Fitting an antibody to a Flavobacterium plasmid stabilization protein

A phenylalanine sits near the end of a helix in this target, a plasmid stabilization protein from Flavobacterium, with a glutamate one turn back and an arginine and lysines just beyond. The starting antibody Fv met it with side chains from both its heavy and light chains. All structures and binding effects described here were computational predictions, not measurements.

Target sequence: MAARRIVWTVSAKLQLKAIFEYFNFRNKSKSYSLKLNRLIQTELKIVLQQPNIGKKTNSINVRGLLIENYYIFYEINETHIIILSVWDTRQDPKRLDF

Starting antibody: VH: QVQLVQSGAEVKKPGSSVKVSCKASGGTFSHSLVSWVRQAPGQGLEWMGWIIPKLGQTNYAQKFQGRVIITADESSNTAYMELNSLKSEDTAVYYCAKSPGIMLDDDDEDDDDDEEIWGQGTMVTVSS VL: DIVLTQTPLSLPVSLGDQASISCRSSQSLLDSDGDNYLHWYLQKPGQSPKLLIYKASNRASGVPDRFSGSGSGTDFTLKISRVEAEDLGVYFCSQTLNPQSMTFGAGTKLELK

Residues are numbered sequentially along each chain, not by an antibody convention.

The first mutant carried heavy p.Asp112Gly, in an acidic stretch of CDR-H3 where the aspartate had no lasting contact with the target. The predicted result was an improvement. The backbones of heavy Gly112 and Gly101 now hydrogen-bonded to target Lys30, perhaps because glycine let the loop bend closer. The substitution was kept.

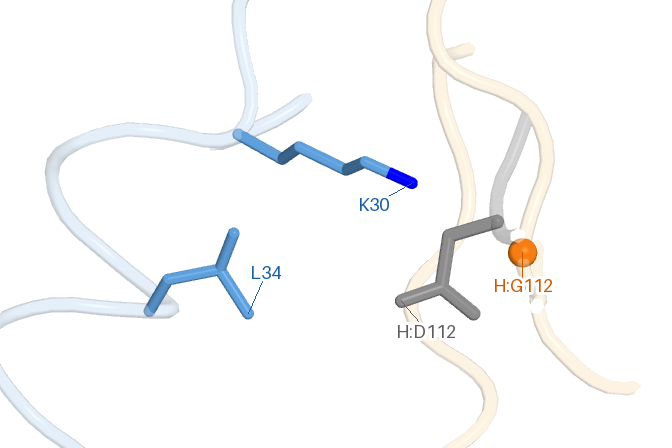
Heavy p.Asp112Gly near target Lys30 and Leu34, with the old side chain gray, the new one orange and target residues blue. Each close-up shows one of several predicted models, with close polar atoms joined by dashes; the text counts only contacts that most of the models share.

Heavy p.His31Trp and p.Ser99Ala came together. His31, in CDR-H1, had hydrogen-bonded to target Lys17, while Ser99, in CDR-H3, lay against target Phe25. With both in place, the antibody was predicted to outbind the best design so far. Trp31 made a backbone hydrogen bond to Lys17, Ala99 stayed on Phe25, and heavy Leu33 gained a backbone hydrogen bond to target Glu21. Both were carried forward, though their contributions could not be separated here.

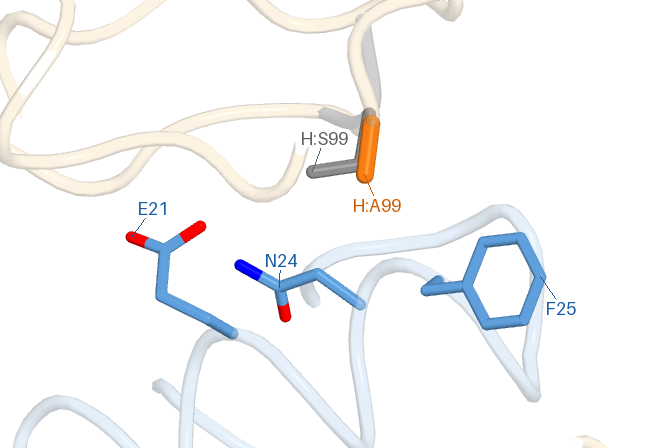
Heavy p.Ser99Ala beside target Glu21, Asn24 and Phe25.

Heavy p.Ile52Leu and light p.Met102Phe changed residues that touched target Ala18 and Phe25, respectively. This variant was a weaker binder in the prediction. Leu52 rested on target Glu21 and Phe102 still met Phe25, but heavy Trp50 lost Phe25 and heavy Leu33 lost its bond to Glu21. The new shapes may have crowded their neighbors, and the pair was dropped.

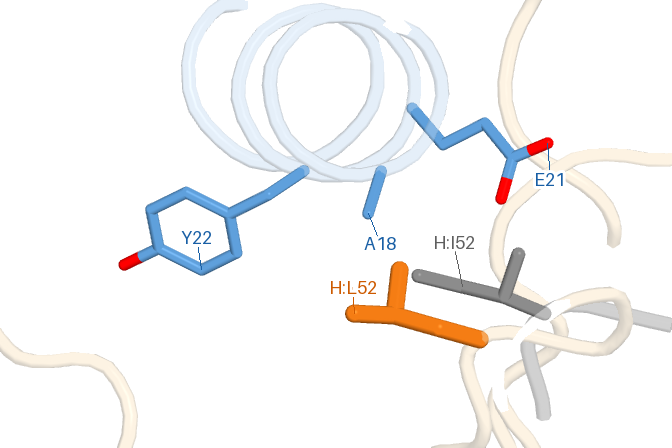
Heavy p.Ile52Leu with target Ala18, Glu21 and Tyr22.

Heavy p.Trp31Tyr replaced the tryptophan whose backbone bonded to target Lys17. Relative to the best design so far, it made a poorer predicted binder. Tyrosine leaned on Lys17 without that bond, and heavy Leu33 lost its bond to target Glu21. The larger indole probably seated CDR-H1 better on the helix, so tryptophan stayed.

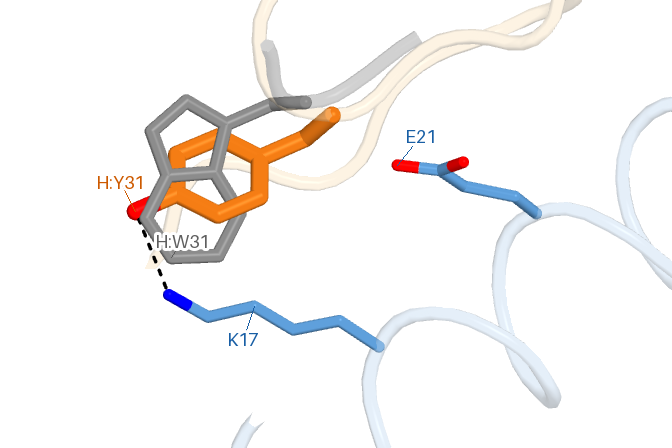
Heavy p.Trp31Tyr next to target Lys17 and Glu21.

Heavy p.Leu33Arg altered a CDR-H1 residue that lay against target Glu21 and Phe25 and bonded to Glu21 through its backbone. Following this substitution, the antibody was predicted to bind more strongly. Arginine still touched both and formed a salt bridge with Glu21, while heavy Trp31 lost its backbone bond but spread onto target Leu14 and Ala18. A long aliphatic stem with a positive tip plausibly suited an aromatic ring beside an acid. Arg33 was kept.

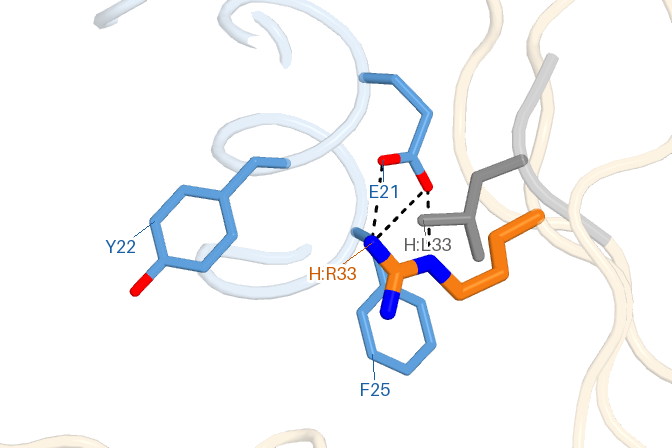
Heavy p.Leu33Arg with target Glu21, Tyr22 and Phe25.

Light p.Tyr37Glu put an acid in CDR-L1, where tyrosine had rested against target Arg26. The predicted result was a setback. Glutamate formed a salt bridge with Arg26, but light Thr96 lost a backbone hydrogen bond to that arginine. With light Asp31, Asp33 and Asp35 already in the loop, another negative charge may have cost more than it returned. Tyrosine remained.

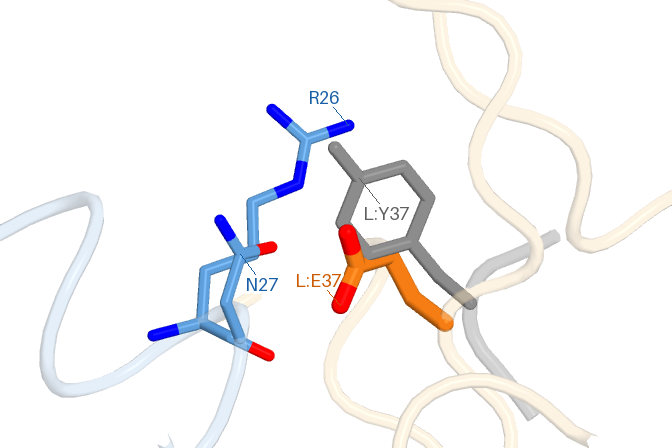
Light p.Tyr37Glu beside target Arg26 and Asn27.

Heavy p.Asp110Phe removed a CDR-H3 salt bridge to target Lys30, and light p.Tyr54Phe trimmed the hydroxyl from a framework residue touching target Lys28 and Ser29. The mutant appeared to match the best design so far in predicted binding. Phe110 found no stable partner, Phe54 kept the tyrosine's contacts, and heavy Asp114 settled against Lys30, possibly standing in for Asp110. Neither substitution was retained.

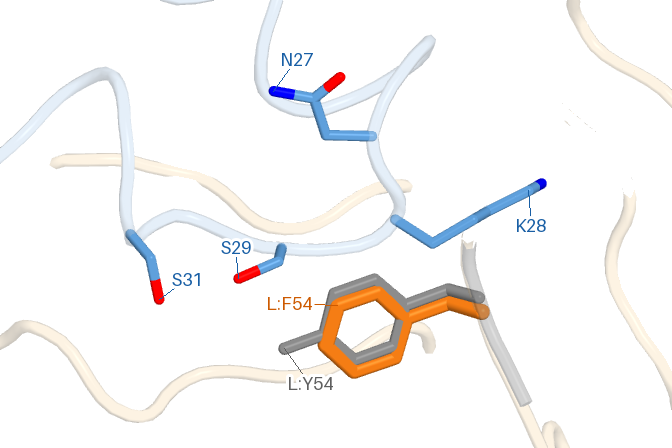
Light p.Tyr54Phe with target Asn27, Lys28, Ser29 and Ser31.

Heavy p.Ala99Ser restored the original serine against target Phe25, alongside light p.Leu97Trp and p.Ser101Asn in CDR-L3. Leu97 had bonded to target Arg26 through its backbone, and Ser101 had no regular contact. This variant was computed to be a stronger binder. All three positions behaved as before, and heavy Asp110 lost its bridge to target Lys30, so the contacts did not explain the gain. The three were carried forward together.

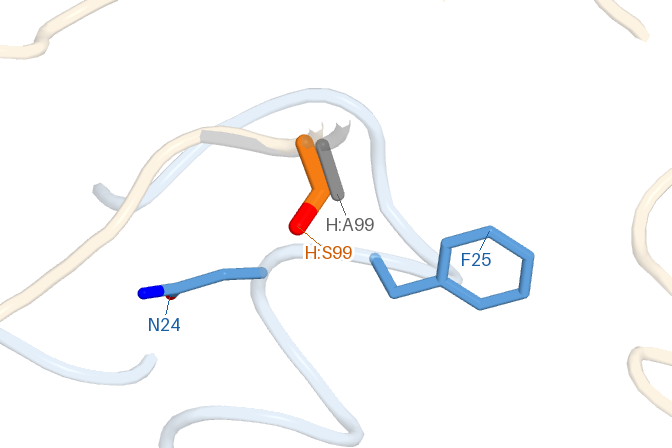
Heavy p.Ala99Ser near target Asn24 and Phe25.

Heavy p.Trp31His and p.Arg33Pro changed the tryptophan covering target Leu14, Lys17, Ala18 and Glu21, and the arginine that bridged to Glu21 and touched Phe25. Relative to the best design so far, they made a far poorer predicted binder. Histidine reached only Lys17 and Glu21, and proline touched Glu21 and Phe25 with no charge to offer. Losing both coverage and the salt bridge was the likely cause, and the pair was discarded.

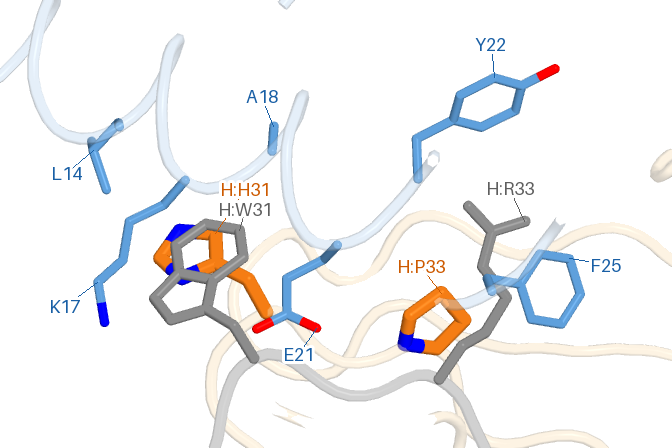
Heavy p.Trp31His and p.Arg33Pro with target Leu14, Lys17, Ala18, Glu21, Tyr22 and Phe25.

Heavy p.Gly101Phe added a ring where CDR-H3 only grazed target Asn24 and Lys30. Afterward, the antibody was predicted to bind about as strongly as before. The backbones of heavy Phe101 and Gly112 bonded to Lys30, while heavy Leu104 let go of target Lys17 and Phe20. The loop seemed to trade one grip for another, and glycine stayed.

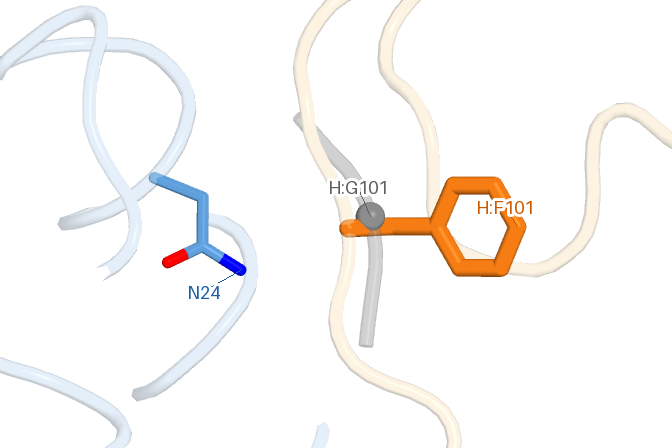
Heavy p.Gly101Phe near target Asn24.

Light p.Tyr37Leu returned to the tyrosine lying on target Arg26. The predicted result was a neutral change. Leucine also lay on the arginine, which gained salt bridges with light Asp33 and Asp35 but lost backbone bonds from light Thr96 and Trp97. Uncharged cover seemed sufficient here, even without a ring. The substitution was not kept.

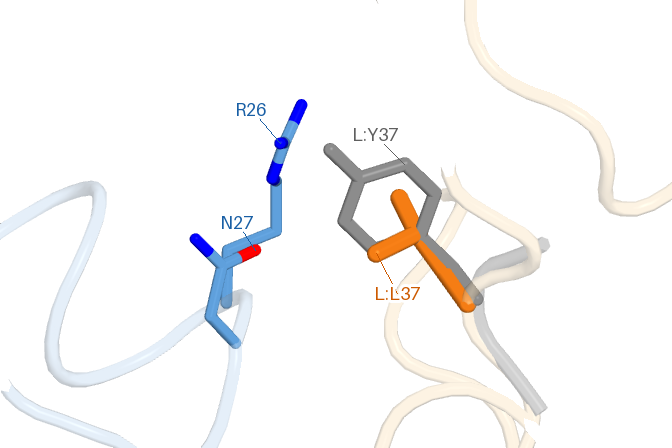
Light p.Tyr37Leu beside target Arg26 and Asn27.

Light p.Pro99Leu replaced a CDR-L3 proline that touched target Phe25. With leucine in place, the antibody appeared to equal the best design so far in modelled binding. It reached target Tyr22 and Arg26 as well as Phe25, suggesting that there was room here but little to gain from filling it. Proline was retained.

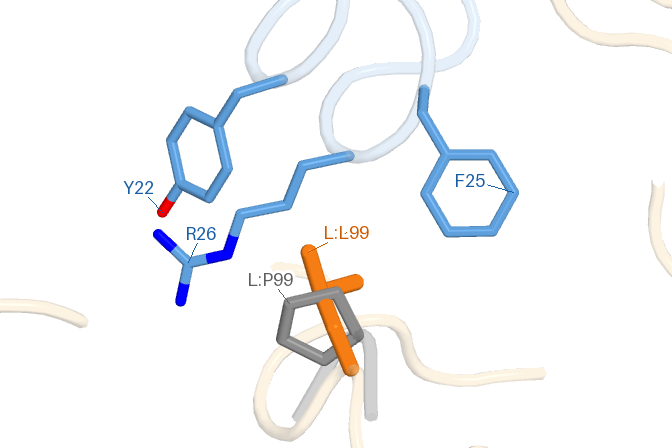
Light p.Pro99Leu with target Tyr22, Phe25 and Arg26.

Heavy p.Trp31His and p.Arg33Ile were combined with light p.Trp97Leu. Trp31 had spanned the target helix from Leu14 to Glu21, Arg33 had bridged to Glu21, and Trp97 had a backbone bond to target Arg26. This variant was a much weaker predicted binder. Histidine only hydrogen-bonded to target Lys17, isoleucine touched target Glu21, Phe25 and Phe98 without a salt bridge, and Leu97 kept the backbone bond. The resemblance to the proline 33 mutant pointed toward CDR-H1, although the light substitution could have contributed. None was kept.

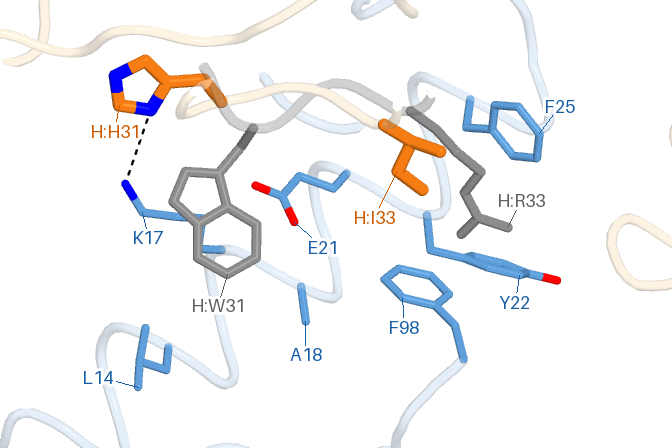
Heavy p.Arg33Ile and p.Trp31His with target Leu14, Lys17, Ala18, Glu21, Tyr22, Phe25 and Phe98.

Heavy p.Ser32Arg, heavy p.Ile102Met and light p.Tyr37His came as a set. Ser32 had brushed target Glu21, Ile102 in CDR-H3 had nestled against target Phe20 and Leu34, and Tyr37 had covered target Arg26. Relative to the best design so far, they made a far poorer binder in the prediction. Arg32 made no lasting contact, Met102 lost Leu34, and heavy Trp50 lost target Phe25, although His37 added hydrogen bonds to Arg26. Looser hydrophobic packing may have been responsible, but no single substitution could be blamed. All were dropped.

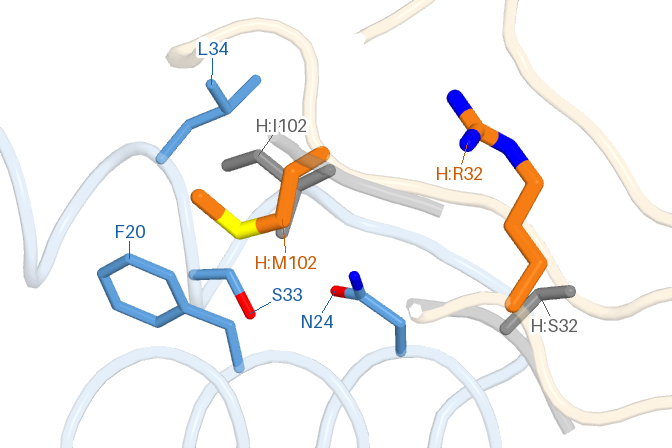
Heavy p.Ile102Met and p.Ser32Arg with target Phe20, Asn24, Ser33 and Leu34.

Light p.Lys55Leu changed a CDR-L2 lysine resting against target Asn27. Following it, the antibody was expected to bind about as strongly as before. Leucine made the same contact, suggesting that the charge mattered little, and lysine stayed.

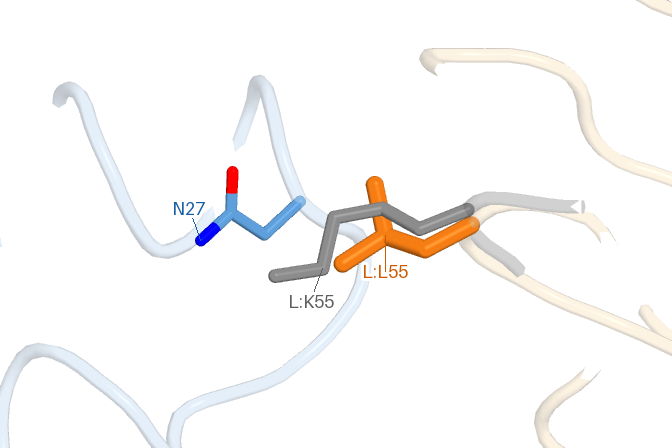
Light p.Lys55Leu beside target Asn27.

The best design overall carried heavy p.His31Trp, p.Leu33Arg and p.Asp112Gly with light p.Leu97Trp and p.Ser101Asn. It was predicted to bind far better than the starting antibody, with a confidently modelled interface.

Final antibody: VH: QVQLVQSGAEVKKPGSSVKVSCKASGGTFSWSRVSWVRQAPGQGLEWMGWIIPKLGQTNYAQKFQGRVIITADESSNTAYMELNSLKSEDTAVYYCAKSPGIMLDDDDEDDGDDEEIWGQGTMVTVSS VL: DIVLTQTPLSLPVSLGDQASISCRSSQSLLDSDGDNYLHWYLQKPGQSPKLLIYKASNRASGVPDRFSGSGSGTDFTLKISRVEAEDLGVYFCSQTWNPQNMTFGAGTKLELK

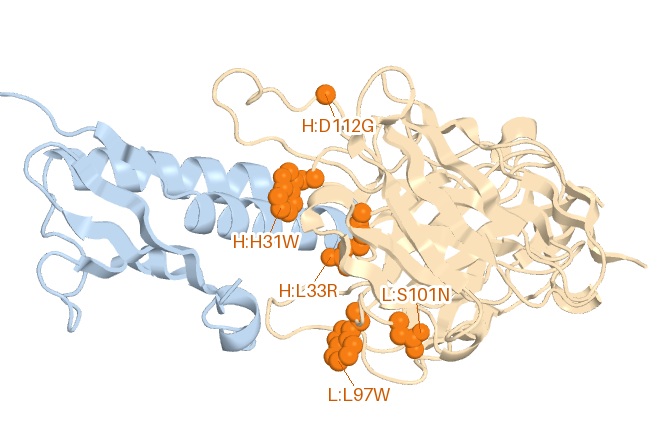
The final complex, with the target pale blue, the antibody pale orange and side chains that differ from the start as orange spheres.

For this target, the predictions favored tryptophan at heavy 31 to cover the helix, arginine at heavy 33 to pair with target Glu21 while touching Phe25, and glycine over aspartate at heavy 112. The best model also surrounded Phe25 with heavy Trp50 and Ser99 and light Pro99 and Met102, and set hydrophobic heavy Ile102 and Leu104 against target Phe20.

The target's basic residues were met by acids: light Asp31 for Arg26, heavy Glu116 for Lys28, and heavy Asp111 and Asp114 for Lys30. Arg26 also bonded to the CDR-L3 backbone and was best covered by tyrosine or leucine at light 37. The predictions argued against glutamate at that position, against smaller rings at heavy 31, and against giving up Trp31 and Arg33 together. More tentatively, they discouraged reshaping heavy 52, heavy 102 or light 102, which were changed only in combinations.